# A minibinder against a fish chemokine domain

The surface this binder covers is a patch of loops, a short helix and a strand, where leucine, proline, isoleucine and histidine lie alongside positively charged arginines and lysines. It belongs to a chemokine interleukin-8-like domain-containing protein from Otophysi. Every structure and outcome here is computed rather than measured, so the rankings are predictions of binding.

Target sequence: MSTAAAALLLFTAVFWGKTEAFSDDALDCCLSTSGQLVPRHIVVSYMVQSQDTGCSLSATVFITRKGKRLCSPPPEHKAYPWVAKLIAHLEKLQEKQHNKRQ

Starting binder, 90 residues: SEEIEALQVVIAYLKYVEQEAKEGNYDPDDIRRFREVMREHEEVLSERVHELGRRFIEAFRRGDRRGMVRVLREMEEEYERLLREEAAAQ

Co-folded model of the target and the binder:
Amino acid sequence: MSTAAAALLLFTAVFWGKTEAFSDDALDCCLSTSGQLVPRHIVVSYMVQSQDTGCSLSATVFITRKGKRLCSPPPEHKAYPWVAKLIAHLEKLQEKQHNKRQ
Amino acid sequence: SEEIEALQVVIAYLKYVEQEAKEGNYDPDDIRRFREVMREHEEVLSERVHELGRRFIEAFRRGDRRGMVRVLREMEEEYERLLREEAAAQ
């Protein structure tokens, strides 16, 4: 008679993305930006680059649902107020997804 | 103006769909979401823009990327016309 008890050792290291990520210094930098409006329906995340993060250009990098990078102006750019609005939208989505996991 | 802002969103979305098509990606979900974008702005968009939207969807369904590009250029012309009219009204 075997009474083997299977002990399932799950290494469930869940890495949570922080909204204030401090590990963005390894990213490929945008070398130029497009002022073309990025519709919120296609993006899932973003990063901001600047000289403080080791990039020569201030820009916003939007990541699409299909995994592509879109190089947009920085959120402070007065001619493109939609950038800051899109960032705010994405921040709300990330906050909701984090709350559901908790 | 609400009309000008709405048309900007429509054009931006269609440019995304056309760029995916240029890479060979015809995703029906992109058209479903486009219909939602058009419905969100239905009351402020002109009948001409609604007609252009229908033409874009038809071209997408046929895999007719050239037709999609032509519609985008007509929408951009409509956008520029609205901008000129707004400036002239000052």

The binder's first helix runs past target Gln36, Leu37, Pro39 and Ile42 toward Lys66 and Lys68. A loop turns beside target Lys66, and the second helix returns past target Arg65, His41 and Arg40. Each variant is built on, and compared with, the best design so far, called the reference. All edits are to the binder.

## The two helices

The first variant has alanine in place of Tyr16, and it ranks about level with the start. On the first helix, the tyrosine rests against target Ile42 and hydrogen-bonds to Lys66. Alanine only grazes Ile42, but binder Glu20 now leans on Lys66, which may offset the loss. The starting design remains the reference.

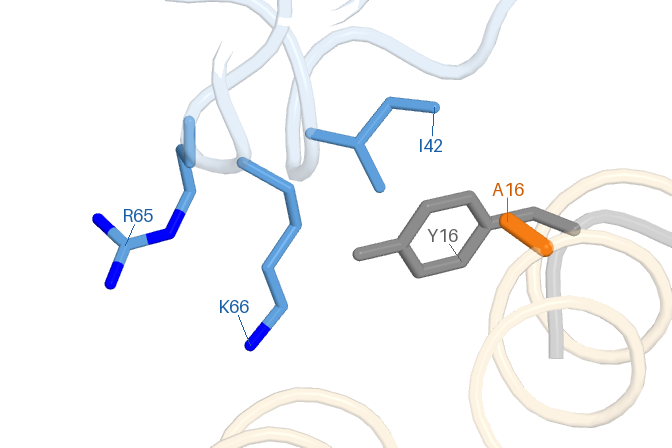
Alanine (orange) in place of Tyr16 (gray), with target Ile42, Arg65 and Lys66 in blue. Only one of the repeated predictions is pictured each time, with dashes for its possible hydrogen bonds; the description keeps to bonds found in a majority of the models.

With asparagine in place of Asp30, the modelled interface deteriorates sharply. This second-helix aspartate forms a salt bridge with target Lys66, and the variant has no reliable bound arrangement. Asparagine is nearly the same shape but neutral, so the negative charge is probably what matters.

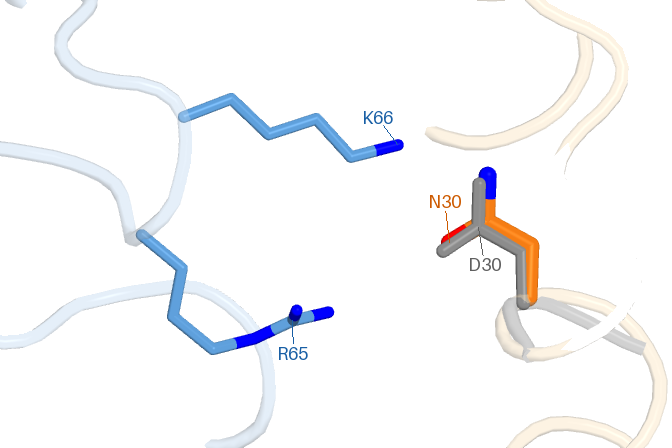
Asparagine in place of Asp30, overlaid on the reference pose beside target Arg65 and Lys66.

Tyrosine in place of Glu40 ranks far lower. The glutamate, further along the second helix, pairs with target Arg40; after the edit, the binder cannot be placed with confidence. A bulky neutral ring seems a poor substitute for that charge pair.

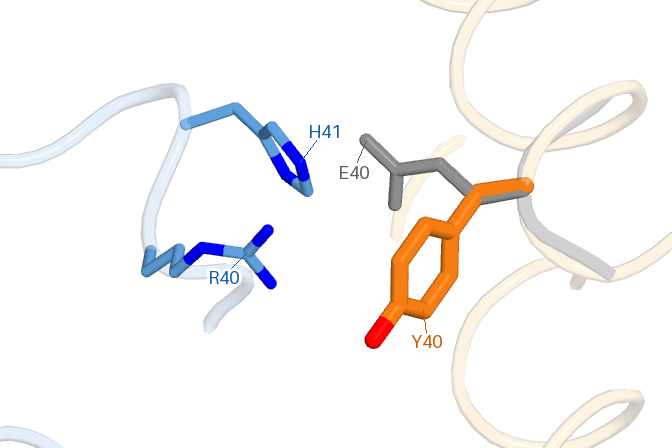
Tyrosine in place of Glu40, superimposed on the reference pose near target Arg40 and His41.

Leucine in place of Tyr16 ranks lower. It keeps the contact with target Ile42 and adds Pro39, but the hydrogen bond to Lys66 goes, and binder Tyr13 comes off target His41. Alanine gives up the same hydrogen bond at no evident cost, so the likelier problem is that branched leucine disturbs the neighbouring packing.

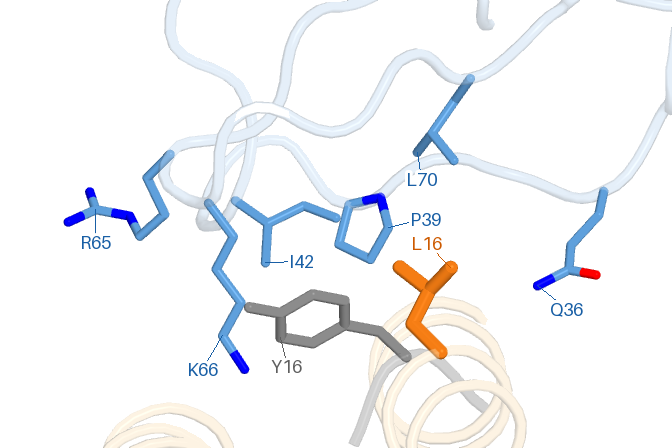
Leucine in place of Tyr16, among target residues including Pro39, Ile42 and Lys66.

Glutamine in place of Tyr16 leaves the ranking essentially unchanged. It lies against target Ile42 without bonding to Lys66, again suggesting that the tyrosine's hydrogen bond is dispensable. The reference keeps its tyrosine.

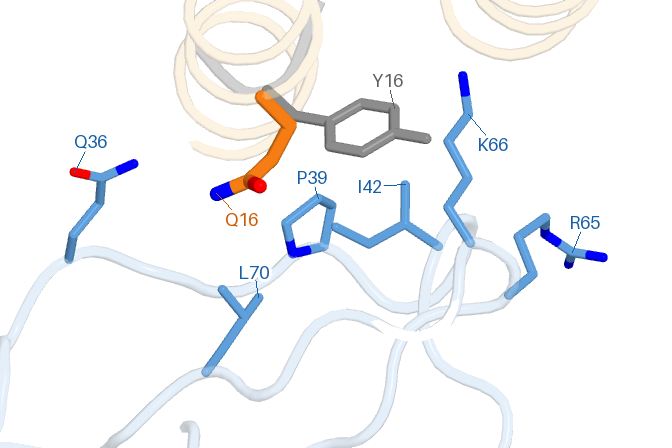
Glutamine in place of Tyr16, with target Pro39, Ile42, Arg65 and Lys66.

With leucine in place of Ala12, the design ranks much lower. The first-helix alanine sets its methyl group against target Leu37 and Pro39, and the variant yields no trustworthy complex. Where a helix lies this close to its target, a larger side chain may simply not fit, however hydrophobic its neighbours are.

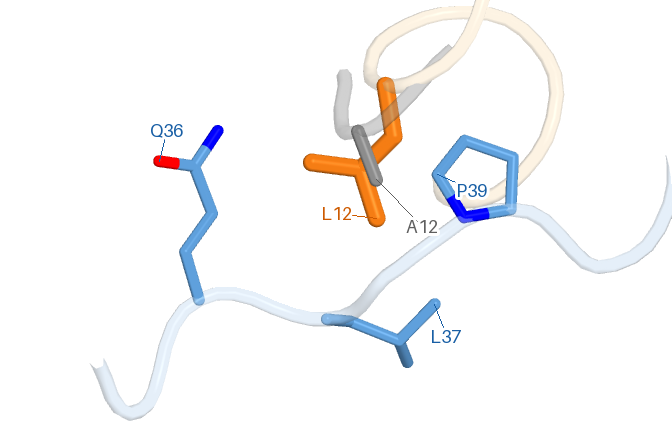
Leucine in place of Ala12, beside target Gln36, Leu37 and Pro39.

The next variant combines aspartate in place of Lys15 with lysine in place of Asp30, and the modelled interface deteriorates greatly. In the reference, Lys15 touches target Gln36 and Asp30 pairs with target Lys66; the variant's position is uncertain. A lysine facing Lys66 should be repelled, although the two charge reversals cannot be judged separately.

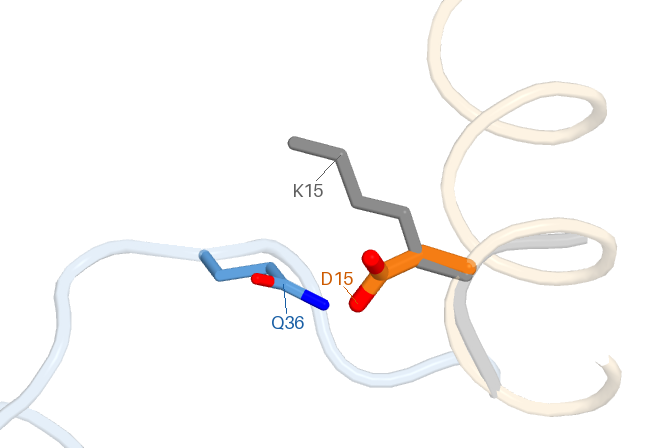
Aspartate in place of Lys15, laid onto the reference pose next to target Gln36.

## The connecting loop and the start of the second helix

Aspartate in place of Asn25 ranks higher. The asparagine, in the binder's loop, has no lasting contact with the target, whereas aspartate forms a salt bridge with target Lys66. Binder Asp27 also settles against that lysine, while Tyr16 loses its hydrogen bond to it. An added charge pair plausibly outweighs that bond. This variant becomes the reference.

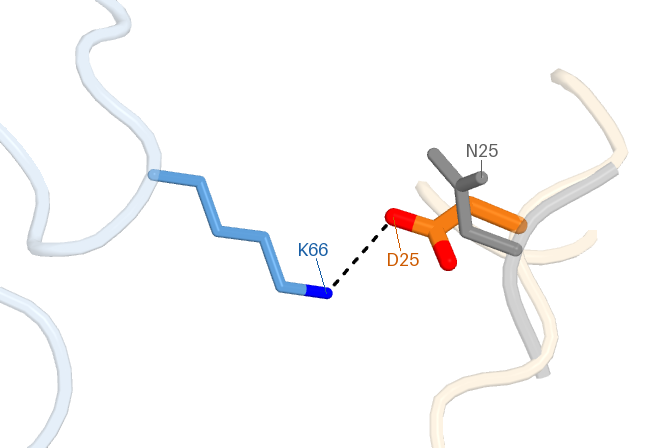
Aspartate in place of Asn25, with target Lys66.

Glycine in place of Asp30, together with glutamate in place of Arg33, ranks far lower. Asp30 pairs with target Lys66 and Arg33 lies against target Arg65, but neither replacement holds a steady contact. Binder Glu20 and Asp29 also lose their salt bridges to target Lys68 and Arg65, respectively, and binder Val37 leaves target His41. Glycine removes a charge and may loosen the helix, though either edit could contribute.

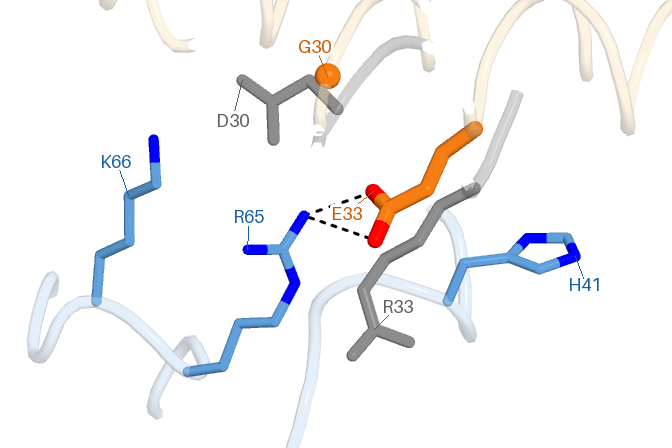
Glycine in place of Asp30 and glutamate in place of Arg33, with target His41, Arg65 and Lys66.

With isoleucine in place of Arg33, the modelled interface improves. The arginine holds its positive charge close to that of target Arg65. Isoleucine still touches Arg65 and also meets target His41, while binder Gln8 gains contact with target Leu37. The likely benefit is packing without repulsion, since even an arginine offers a hydrocarbon stem to lean on. The new reference carries Asp25 and Ile33.

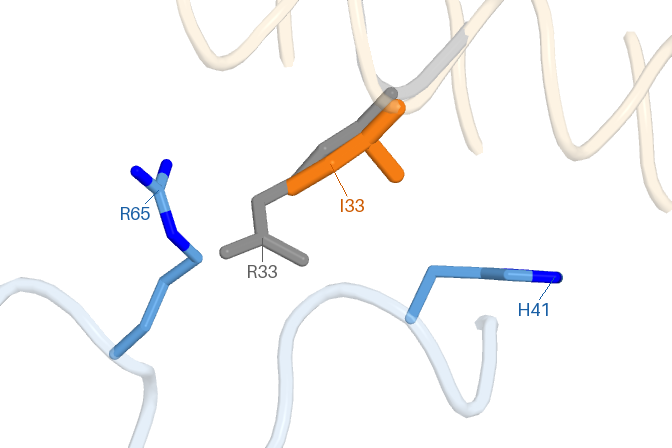
Isoleucine in place of Arg33, beside target His41 and Arg65.

## Around target Leu37, His41 and Arg65

A variant with phenylalanine in place of Gln8 and leucine in place of Val37 ranks much lower. Binder position 8 still touches target Leu37, and binder position 37 still touches target His41. The contacts do not explain the drop, and neither edit can be singled out.

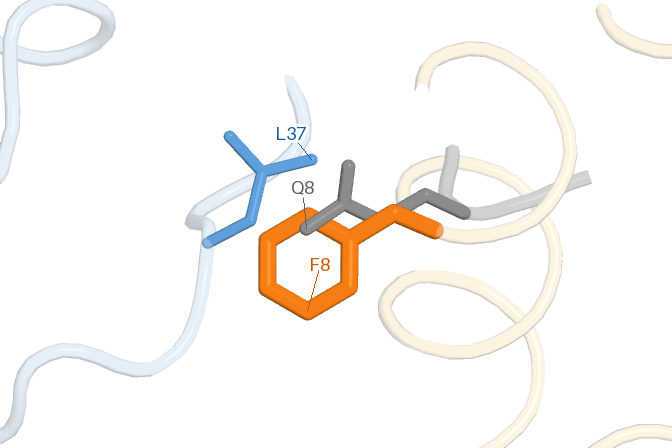
Phenylalanine in place of Gln8, next to target Leu37.

Tryptophan in place of Asp29 ranks lower. Old and new side chains alike, early in the second helix, only brush target Arg65, but binder Ile33 loses its contact with that arginine. The large ring may unsettle its surroundings while adding little of its own.

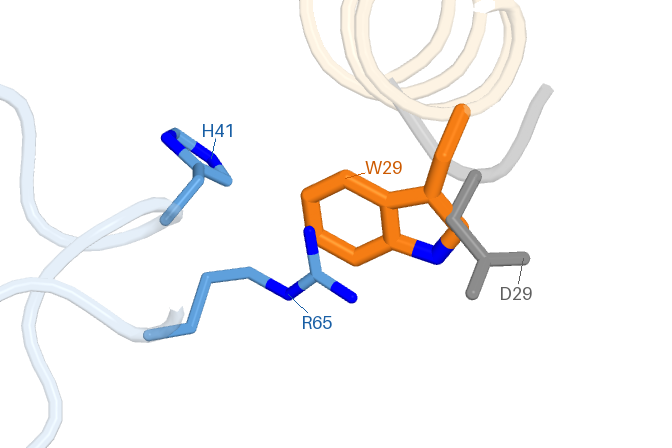
Tryptophan in place of Asp29, with target His41 and Arg65.

The modelled interface deteriorates severely when leucine in place of Ala12 joins tryptophan in place of Asp27. Ala12 fits against target Leu37 and Pro39, and loop residue Asp27 pairs with target Arg65 and Lys66; no dependable complex emerges for the variant. The leucine was already very costly alone, so the tryptophan's share is unknown.

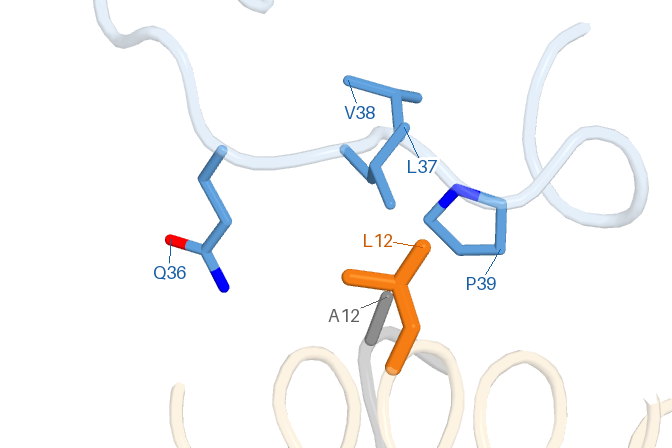
Leucine in place of Ala12, alongside target Gln36, Leu37, Val38 and Pro39.

Histidine in place of Val37 ranks far lower. It keeps the valine's contact with target His41 and even adds a hydrogen bond to it, so the contacts alone do not account for the result. Perhaps a larger, polar ring fits badly here, or the new bond fails to repay the cost of shedding water.

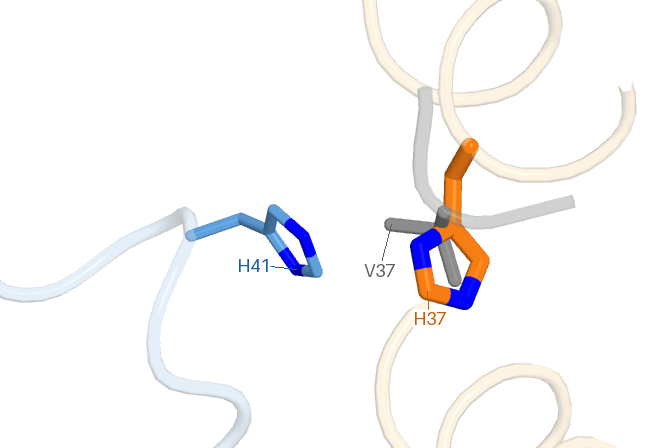
Histidine in place of Val37, with target His41.

## Across the helical face

With histidine in place of Gln8 and phenylalanine in place of Tyr16, the design ranks higher. His8 touches target Leu37 as the glutamine does. Tyr16 in the reference packs only against target Ile42, while phenylalanine also reaches Arg65 and Lys66. Binder Tyr13 gains a hydrogen bond to Arg65, and Glu20 trades its salt bridge with Lys66 for packing. Binder Asp27 loses its bridge to Arg65 and its packing against Lys66.

Dropping the hydroxyl may let the ring nestle among the stems of those basic side chains, but neither edit is tested alone. Both pass into the reference.

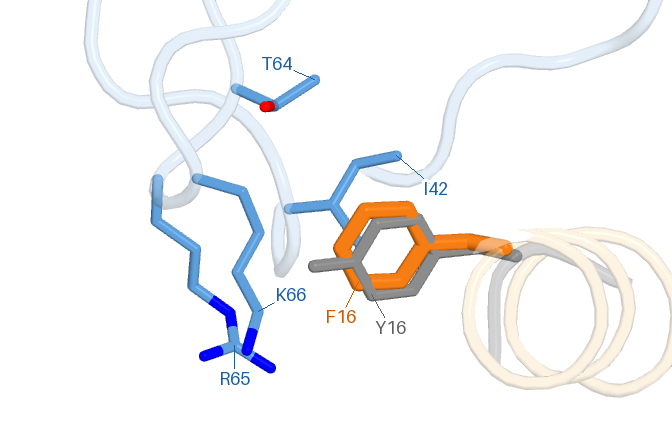
Phenylalanine in place of Tyr16, among target Ile42, Thr64, Arg65 and Lys66.

Threonine in place of Ala12 makes the modelled interface deteriorate markedly. It still touches target Leu37 and Pro39, but binder Tyr13 loses its hydrogen bond to target Arg65. Taken with the leucine result, this suggests that even modest extra bulk shifts how the first helix sits.

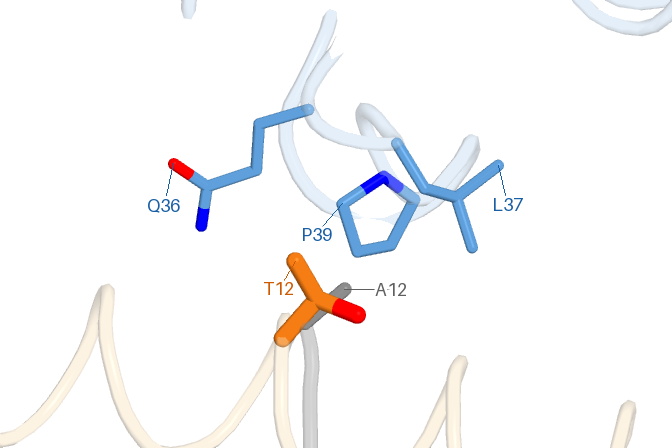
Threonine in place of Ala12, near target Gln36, Leu37 and Pro39.

Leucine in place of Glu40 ranks much lower. The glutamate now has a hydrogen bond to target His41 as well as its salt bridge with Arg40. Leucine can make neither, and the variant finds no convincing position on the target. As with tyrosine, the missing carboxylate is the probable cause.

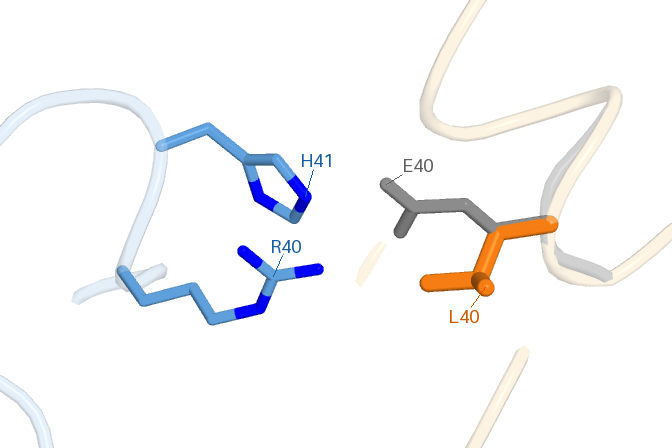
Leucine in place of Glu40, overlaid on the reference pose by target Arg40 and His41.

With isoleucine in place of Val37, the ranking holds about steady. Contact with target His41 persists, although binder Glu40 loses its hydrogen bond to that residue. Isoleucine shares valine's nonpolar character and its branching next to the backbone, which may be why it is tolerated. The reference retains valine.

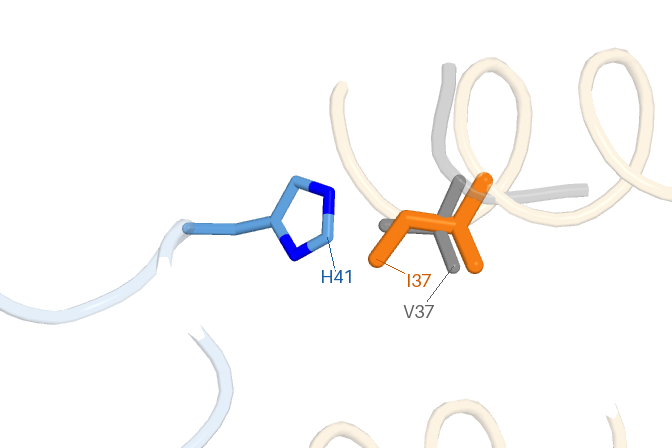
Isoleucine in place of Val37, beside target His41.

Isoleucine in place of Phe16, paired with glutamine in place of Asp30, ranks far lower. Ile16 keeps target Ile42 and gains Pro39 but gives up Arg65 and Lys66. Gln30 merely skims Lys66, where the aspartate bridges to both Arg65 and Lys66.

Binder Tyr13 loses its hold on target His41 and Arg65, and Glu20 switches its salt bridge from target Lys68 to Lys66. New packing by binder Val9 on target Leu37 and binder Glu40 on His41 does not compensate. The pattern recalls both leucine at 16 and asparagine at 30, so both edits may contribute.

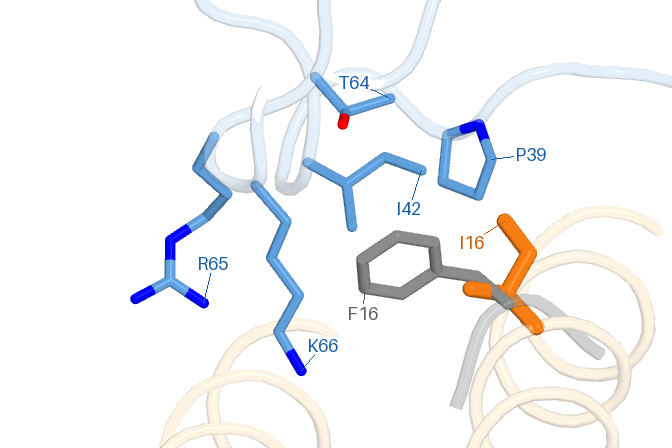
Isoleucine in place of Phe16, with target Pro39, Ile42, Thr64, Arg65 and Lys66.

## The whole interface

The best design has histidine in place of Gln8, phenylalanine in place of Tyr16, aspartate in place of Asn25 and isoleucine in place of Arg33. It ranks far higher than the start, and its interface is predicted with confidence.

Final binder: SEEIEALHVVIAYLKFVEQEAKEGDYDPDDIRIFREVMREHEEVLSERVHELGRRFIEAFRRGDRRGMVRVLREMEEEYERLLREEAAAQ

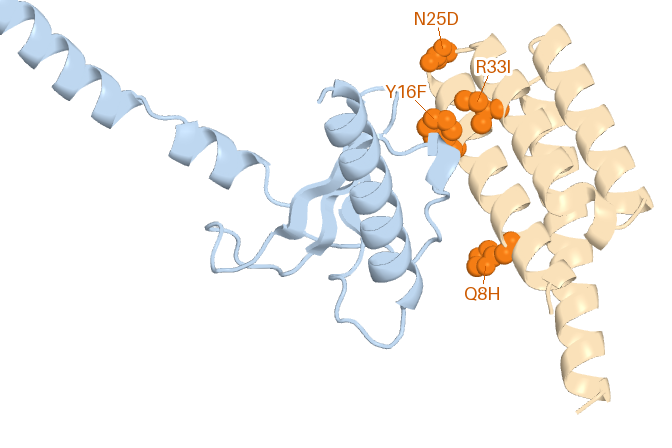
The final complex, with the target pale blue, the binder pale orange and the side chains that differ from the start as orange spheres.

The predictions favor acidic side chains opposite this target's basic ones. Binder Asp30, facing target Arg65 and Lys66, and binder Glu40, facing Arg40 and His41, appear central: every variant that replaces either ranks far lower. Loop residues Asp25 and Asp27 add to the pairing with target Lys66, while binder Glu20 and Glu23, never edited, pair with Lys68.

Between these charges, the predictions favor closely fitted packing. That means alanine at binder position 12 against target Leu37 and Pro39, valine or isoleucine at 37 against His41, and nonpolar isoleucine at 33 against His41 and Arg65. Position 16 is more forgiving, with phenylalanine, accompanied by His8, in the best design. Binder Tyr13 is never edited, but several lower-ranking variants disturb its contacts.

The things to avoid, on these predictions, are extra bulk at binder position 12, leucine and perhaps isoleucine at 16, tryptophan at 29, histidine at 37, a positive charge beside target Arg65, and the loss of either acid at 30 or 40.